The site on DNA polymerase III subunit epsilon posed a problem of mixed chemistry: a binder had to cover exposed histidine, tyrosine and proline rings while also satisfying the charged side chains and loop backbone around them. The binder was a 120-residue nanobody, numbered here sequentially, as is the target. All structures and effects below came from a structural model and remain plausible but untested predictions.

Target sequence: MRQVVLDTETTGLEPELNHRVIEIGCVELLNRRATGRTFHRYLNPEREIDDGALAVHGISRTDLDGQPRFADIAEELLAFLSGAELVIHNAAFDVAFLDAELARLPGEPRQVASVCQVLDTLALARELHPGQRNSLDALCKRYDVDNSARELHGALLDARILADVYLAMTGGQSALPLAEHEPARAPDGTRPARVLVRAAVPLPVPAASAEELQAHEAMLALITKVSGGRCLWANQAREASGARPQQAPEPQRSSA

Starting nanobody: EVQLVESGGGLVQAGGSLRLSCAASGFTISGNMAYWYRQAPGKEREWVAAIYDDGSISYADSVKGRFTISRDNSKNTVYLQMNSLKPEDTAVYYCNVFDLFREPRPKGYWGQGTQVTVSS

Computed backbone of the complex, before any changes:
């Protein structure tokens, strides 16, 4: 079973207000093992970056001048994602941004959900830990996943961290009663409605920052910034345990 | 104190070859993203080639099969080998490197450019 863990960074919170993706980070899992394949791009959004977003990821608009546009990398992205189950924390947010970018391309609009299944790890975490904080940083602490390199958000670093959290959350512990009872369904990735619906809906909302529901088109996750249970822009994730100092470690890994 | 310096441009006849170099100082190119762009007179700057942090490579259609991007981490240098040059390749060529390791945040750097002129 092929899964792709995905995270994005953006210029702001609302794709319907012409906010754009500035970073995409993907890591591949095959049968619950990292393969080492990644997809990592920075993008020129051709618009300004909101101060709240800048505070979260630290990337200035002018630093993106030399990066390709989404249209330049869209087909490579879709080829990488094709046929996989996407694993995303607070998936409604990232899916809405990717769908908005795809809709700007010429031709018939494509949507992420028409080519991939989507598993929302925030929704999964809320089922496992009701009433608790389920931000990426909170889950790292709960499952003893090292996020010490994370000072500012980066989509590839966050995708790698999310992969470790996802594997720990689903890693053969019988802490998931349903997982033990639903052998066939769970493997099908069809906790269907459950995961997908939550990704679409909740969006919601709570806290810290959010609301938004969406612009109402659906989903807006936003939430995102209002709730402690989600990975919000408002640097909510930053303050937790995290001292994620920098992204240097991974890229420095000398793969060069 | 970060610097990118392109070199290797010049005048060449159509069908010829040139090799551009982009030497980095003040940071390490290993594990970063590097790009070549070009700008012909009166035109907008256009992307030519990329080598990404994982070593994957992409080219613009207009140069695919003729140009090769590479890097040599021991010399901290990115290269663009240009073969089968055409008059349409005449432009100032720019190196861009996106330093993923810069604290506190990644940053993009541009070189000053090197002129390539292909005569017919």
């Amino acid at each position: 079973m092929r899964q792709v863990v995905l995270d994005t960074e953006t210029t702001g919170l609302e794709p319907e207000l012409n906010h754009r993706v500035i970073e995409i980070g993907c890591v591949e899992l095959l049968n619950r093992r990292a393969t080492g394949r990644t997809f990592h791009r920075y993008l020129n959004p051709e618009r300004e970056i909101d101060d709240g977003a800048l505070a979260v990821h630290g990337i200035s608009r002018t630093d993106l001048d030399g990066q390709p546009r989404f249209a330049d990398i869209a087909e490579e992205l879709l080829a990488f994602l094709s046929g996989a189950e996407l694993v995303i924390h607070n998936a409604a947010f990232d899916v809405a941004f990717l769908d908005a970018e795809l809709a700007r391309l010429p031709g018939e609009p494509r949507q992420v959900a028409s080519v991939c299944q989507v598993l929302d790890t925030l929704a999964l975490a809320r089922e496992l830990h009701p009433g608790q904080r389920n931000s990426l940083d909170a889950l790292c602490k709960r499952y003893d996943v090292d996020n010490s390199a994370r000072e500012l958000h980066g989509a590839l670093l966050d995708a790698r961290i999310l992969a470790d959290v996802y594997l720990a959350m689903t890693g053969g512990q019988s802490a998931l009663p349903l997982a033990e009872h639903e052998p066939a369904r769970a493997p099908d990735g069809t906790r269907p409605a459950r995961v997908l619906v939550r990704a679409a809906v909740p969006l919601p909302v709570p806290a810290a920052s959010a609301e938004e529901l969406q612009a109402h088109e659906a989903m807006l996750a936003l939430i995102t910034k209002v709730s402690g249970g989600r990975c919000l822009w408002a640097n909510q994730a930053r303050e937790a345990s995290g001292a994620r100092p920098q992204q240097a470690p991974e890229p420095q890994r000398s793969s060069a | 104190e970060v610097q990118l310096v392109e070199s290797g441009g010049g005048l060449v006849q159509a069908g010829g070859s040139l090799r551009l170099s982009c030497a980095a100082s003040g940071f390490t190119i290993s594990g970063n993203m590097a790009y070549w762009y070009r700008q012909a007179p009166g035109k907008e700057r256009e992307w030519v080639a990329a080598i990404y942090d994982d070593g994957s490579i992409s080219y613009a259609d207009s140069v695919k099969g003729r140009f090769t991007i590479s890097r040599d981490n021991s010399k901290n240098t990115v290269y663009l080998q240009m073969n089968s040059l055409k008059p349409e390749d005449t432009a100032v060529y720019y190196c861009n490197v996106f330093d993923l390791f810069r604290e506190p945040r990644p940053k993009g750097y541009w070189g000053q450019g090197t002129q390539v002129t292909v005569s017919s």

Step 1 applied S30G/D53T/R105K to the starting nanobody, the first parent sequence. Binder Ser30 in CDR1 had no lasting contact, Asp53 in CDR2 lay against target His40 and hydrogen-bonded to it, and Arg105 in CDR3 rested on target Gly58, bonding to its backbone. The change was predicted to hurt binding and was dropped. In a shifted pose, Lys105 kept the backbone bond and formed a salt bridge with target Asp63, but Thr53 only grazed His40, and binder Lys107 stopped packing against Asp63. These losses may have outweighed the new charge pair.

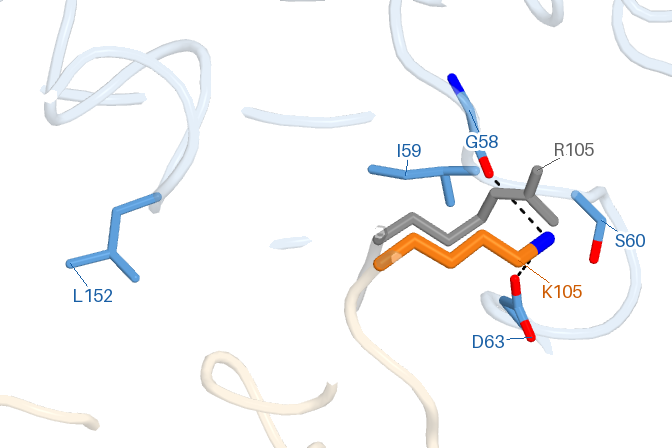
R105K near target Gly58 and Asp63, with the old side chain gray, the new one orange and target residues blue. In every panel, a dashed line is a polar contact in that particular model; only those that persist from model to model count as bonds in the text.

Step 2 introduced Y52W/F98M. Binder Tyr52 in CDR2 had leaned on target Arg41, and Phe98 in CDR3 on target Tyr42, Asp63 and Gln67. Judged against the parent sequence, the pair conferred diminished predicted binding. Trp52 additionally reached target Pro68 and Ile73, whereas Met98 retained only Tyr42, and binder Lys107 again lost its packing with Asp63. Either the bulkier indole or the thinner coverage at position 98 could have been responsible.

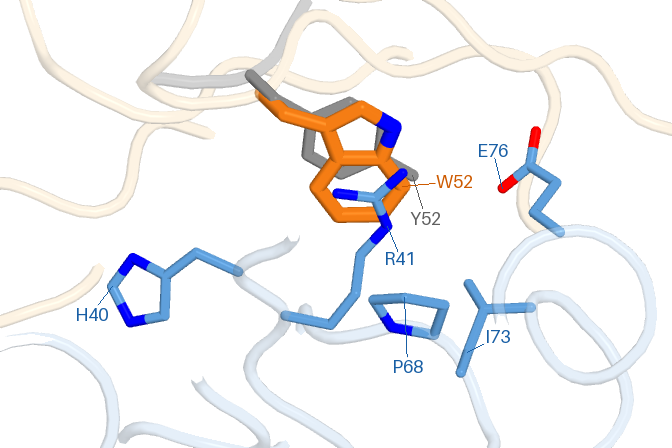
Y52W beside target Arg41, Pro68 and Ile73.

Step 3 combined M33N/D54G/F101R. Binder Met33 in CDR1 had spanned target His40 and Tyr42, Asp54 had brushed target Thr38, and Phe101 had no stable partner. Next to the parent sequence, the variant was predicted to bind far worse. No reliable pose emerged, so its contacts could not be read. Trading a long, nonpolar side chain for a short amide beside aromatic rings was a plausible cause, though not an isolated one.

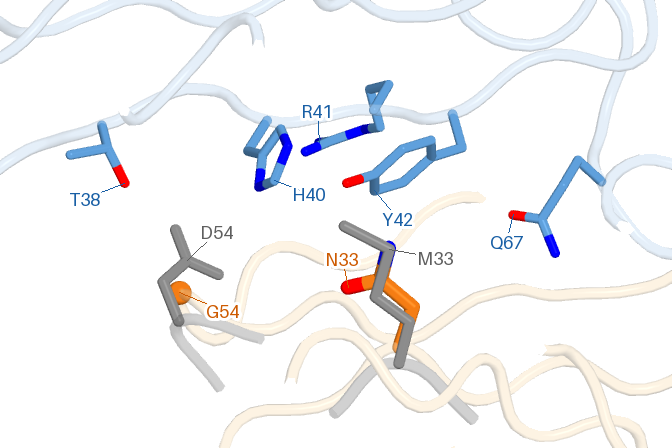
M33N and D54G with target Thr38, His40 and Tyr42.

Step 4 was P104F, at a CDR3 proline that had skimmed target Leu152. This substitution in the binder was expected to lower affinity. Phe104 likewise only skimmed Leu152, while the pose moved and binder Lys107 lost its packing against target Asp63. The proline's restricted backbone may have helped shape the loop.

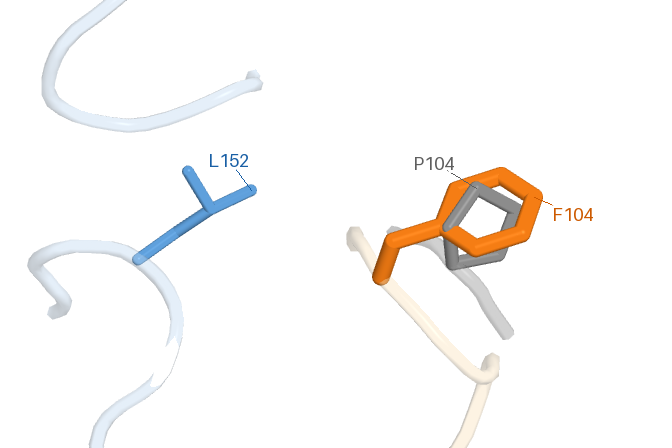
P104F near target Leu152, with the old binder laid onto the new pose.

Step 5 made Y35S/F98M/E103R. Binder Tyr35 in CDR1 had covered target Gln67 and Pro68, hydrogen-bonding to the former. Phe98 had touched target Tyr42, Asp63 and Gln67, and Glu103 in CDR3 had sat near the like-charged target Glu151. The change helped predicted binding, and the variant became the parent sequence.

The pose shifted, with Ser35 bonding to the backbone of target Gly66. In the binder framework, Tyr37 exchanged its bond to that backbone for bonds to the backbones of target Asp65 and Gln67, and Trp47 settled on target Pro68. Met98 touched only Tyr42, and Arg103 grazed target Glu151 and Leu152. The smaller serine may have let the framework approach the target loop, and removing a charge repulsion may also have helped, but neither effect was isolated.

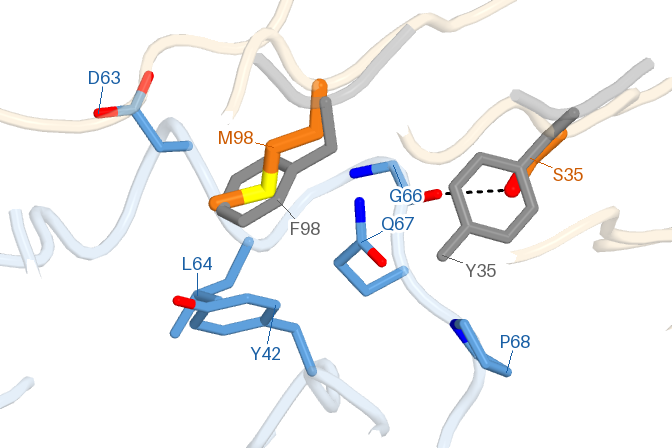
F98M and Y35S with target Tyr42, Gly66, Gln67 and Pro68.

Step 6 tried M33L/R102K. Binder Met33 had lain across target His40 and Tyr42, while Arg102 had no persistent contact. Judged against the new parent sequence, the pair conferred greatly diminished binding in the model. Leu33 kept Tyr42 but lost His40, Lys102 found no partner, and binder Pro106 left target Ile59. Branched leucine perhaps lacked methionine's reach, although R102K could not be excluded as a cause.

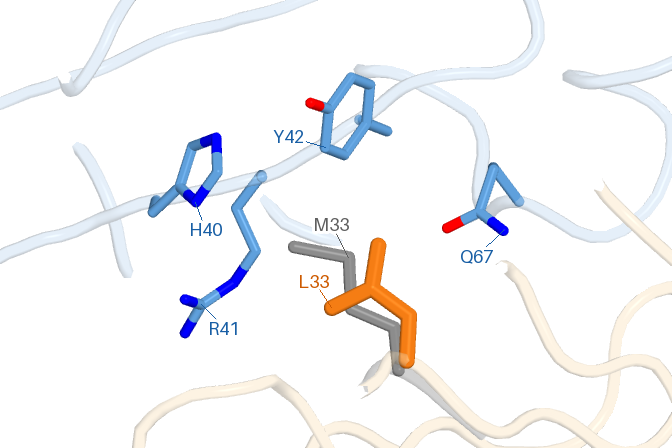
M33L beside target His40 and Tyr42.

Step 7 brought in M33L/F101P/P106H. Besides Met33 on the target rings, this replaced binder Phe101, which had no steady partner, and Pro106, which had rested on target Ile59. Next to the parent sequence, the variant was computed to bind far worse. It could not be placed with confidence. Adding one proline and removing another may have reshaped CDR3, compounding any cost of Leu33.

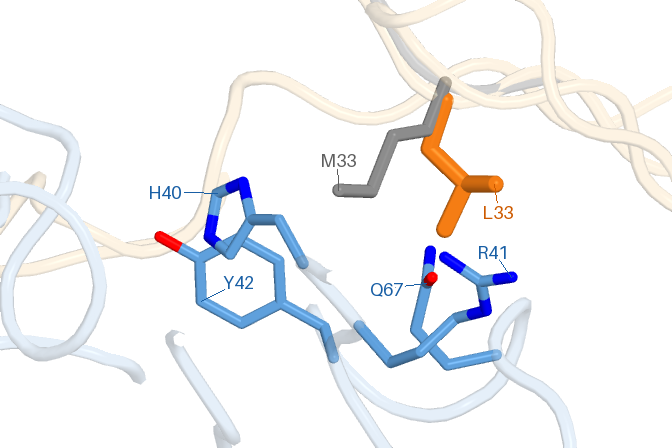
M33L near target His40 and Tyr42, with the variant laid onto the earlier design's pose.

Step 8 introduced N96A/P104R in CDR3. Binder Asn96 had sat against target Gly66, and Pro104 had lightly touched target Arg253. These substitutions were expected to lower affinity sharply. The pose changed, Ala96 made no lasting contact, and Arg104 merely brushed target Leu152. Lost support for the Gly66 loop or lost proline rigidity, as suspected in step 4, could have explained the drop.

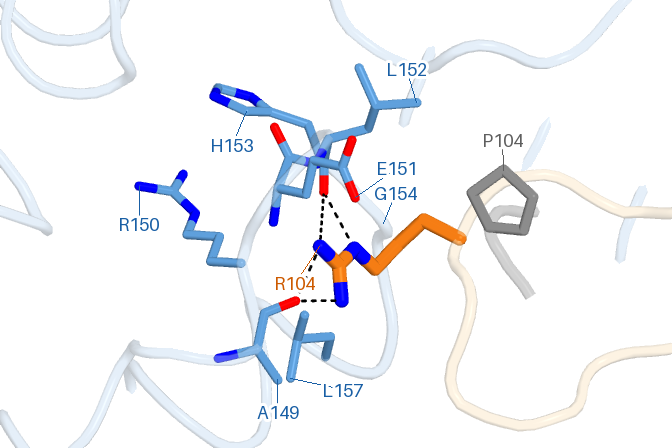
P104R near target Glu151, Leu152 and His153, with the old binder laid onto the new pose.

Step 9 made R103S/R105P. Binder Arg103 had grazed target Glu151 and Leu152, and Arg105 had lain on target Gly58. The change was predicted to help binding and was carried into the parent sequence. Ser103 had no stable contact, Pro105 covered target Gly58 and Ile59, and binder Pro106 moved from Ile59 to target Tyr42. Consecutive prolines may have stiffened CDR3 into a shape that suited this surface, though the serine could also have contributed.

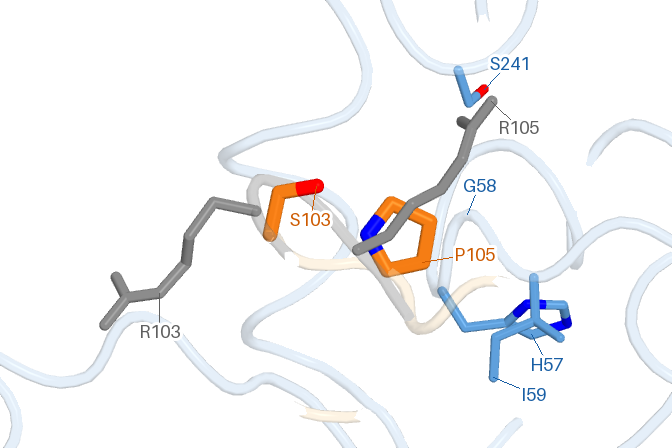
R105P and R103S with target His57, Gly58 and Ile59, the old binder laid onto the new pose.

Step 10 tested Y52W alone, where binder Tyr52 had still leaned on target Arg41. Judged against the parent sequence, it conferred much weaker modelled binding. Trp52 kept Arg41 and added target Pro68, so the contacts did not explain the loss. The larger ring system may simply have fitted less well, which would also agree with step 2.

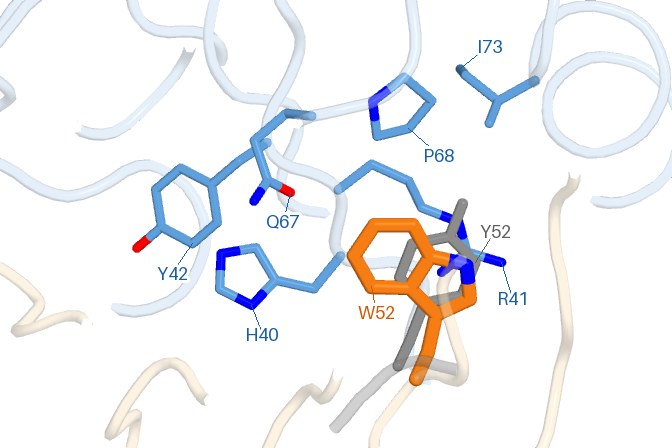
Y52W beside target Arg41 and Pro68.

Step 11 combined Y52W/S56D in CDR2. Both binder residues had engaged target Arg41, Tyr52 by packing and Ser56 through a hydrogen bond. Next to the parent sequence, the variant was predicted to bind far worse. It gave no dependable pose. Aspartate could in principle have paired with the arginine, but it did not rescue the tryptophan, and its own effect remained unknown.

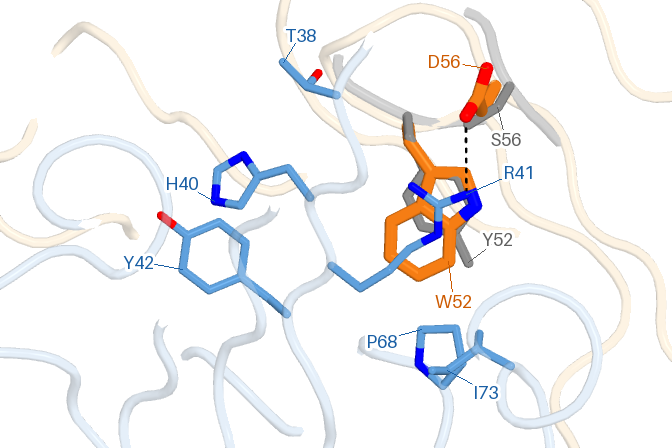
Y52W and S56D with target His40, Arg41 and Pro68.

Step 12 was S103R, restoring arginine where binder Ser103 had no regular target contact. The substitution was expected to lower affinity. Arg103 found no steady partner either, despite the nearby target Glu151, so contacts offered no explanation. The comparison did show that the model preferred serine here once Pro105 was present.

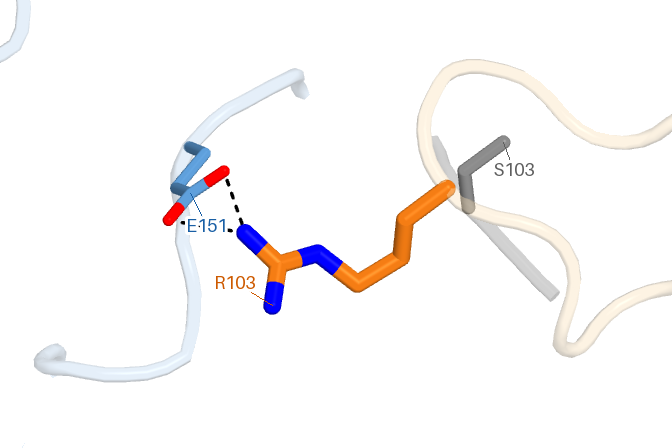
S103R near target Glu151.

Step 13 tried M98L, at a binder methionine that by then touched target Tyr42 and Gln67. The change helped computed binding and entered the parent sequence. Leu98 held those contacts and added target Asp63. Binder Asn96 gained a hydrogen bond to Gln67 and Pro106 regained target Ile59, although Pro105 left target Gly58. Leucine probably filled this space more snugly than flexible methionine; it was never compared directly with the original phenylalanine.

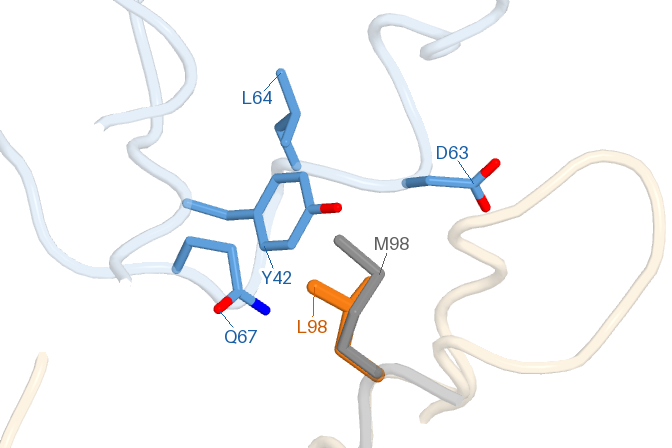
M98L among target Tyr42, Asp63 and Gln67.

Step 14 introduced G108T in CDR3, where the backbone of binder Gly108 had hydrogen-bonded to target Asp63. Judged against the parent sequence, it conferred diminished predicted binding. Thr108 kept the bond and also pressed against Asp63, but binder Leu98 lost target Gln67. The branched side chain may have crowded its neighbours or strained a backbone conformation suited to glycine.

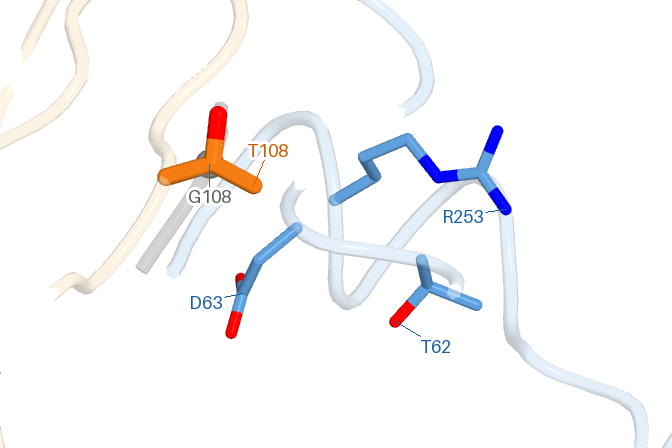
G108T beside target Thr62 and Asp63.

The best design was the step 13 variant, carrying Y35S/F98L/E103S/R105P relative to the start. It was predicted to bind far better than the starting nanobody, with a confidently modelled interface.

Final nanobody: EVQLVESGGGLVQAGGSLRLSCAASGFTISGNMASWYRQAPGKEREWVAAIYDDGSISYADSVKGRFTISRDNSKNTVYLQMNSLKPEDTAVYYCNVLDLFRSPPPKGYWGQGTQVTVSS

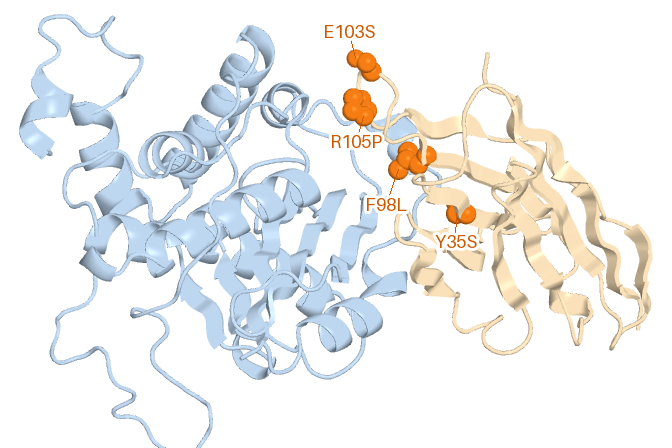
The final complex, with the target pale blue, the binder pale orange and side chains that differ from the start as orange spheres.

Overall, the predictions favored nonpolar cover for target Tyr42, supplied by binder Met33, Leu98, Leu100 and Pro106, with the methionine also reaching target His40. Along the target loop from Asp65 to Pro68, they favored a design with a small hydrogen-bonding Ser35, the amide of Asn96 and the framework aromatics Tyr37, Trp47 and Trp110. In CDR2, Tyr52 lay on target Arg41, while polar Asp53, Ser56 and Ser58 bonded to target His40, Arg41 and Glu76, respectively. The preferred CDR3 had serine at 103, prolines from 104 to 106, and glycine at 108 offering its backbone to target Asp63.

In the binder, the predictions argued directly against Trp52, Phe104, Thr108 and, alongside Pro105, Arg103. Replacing Met33, Asp53 or Asn96 also looked risky, though each was changed only in combination. Extra contact from a bulkier side chain was not by itself enough to improve predicted binding.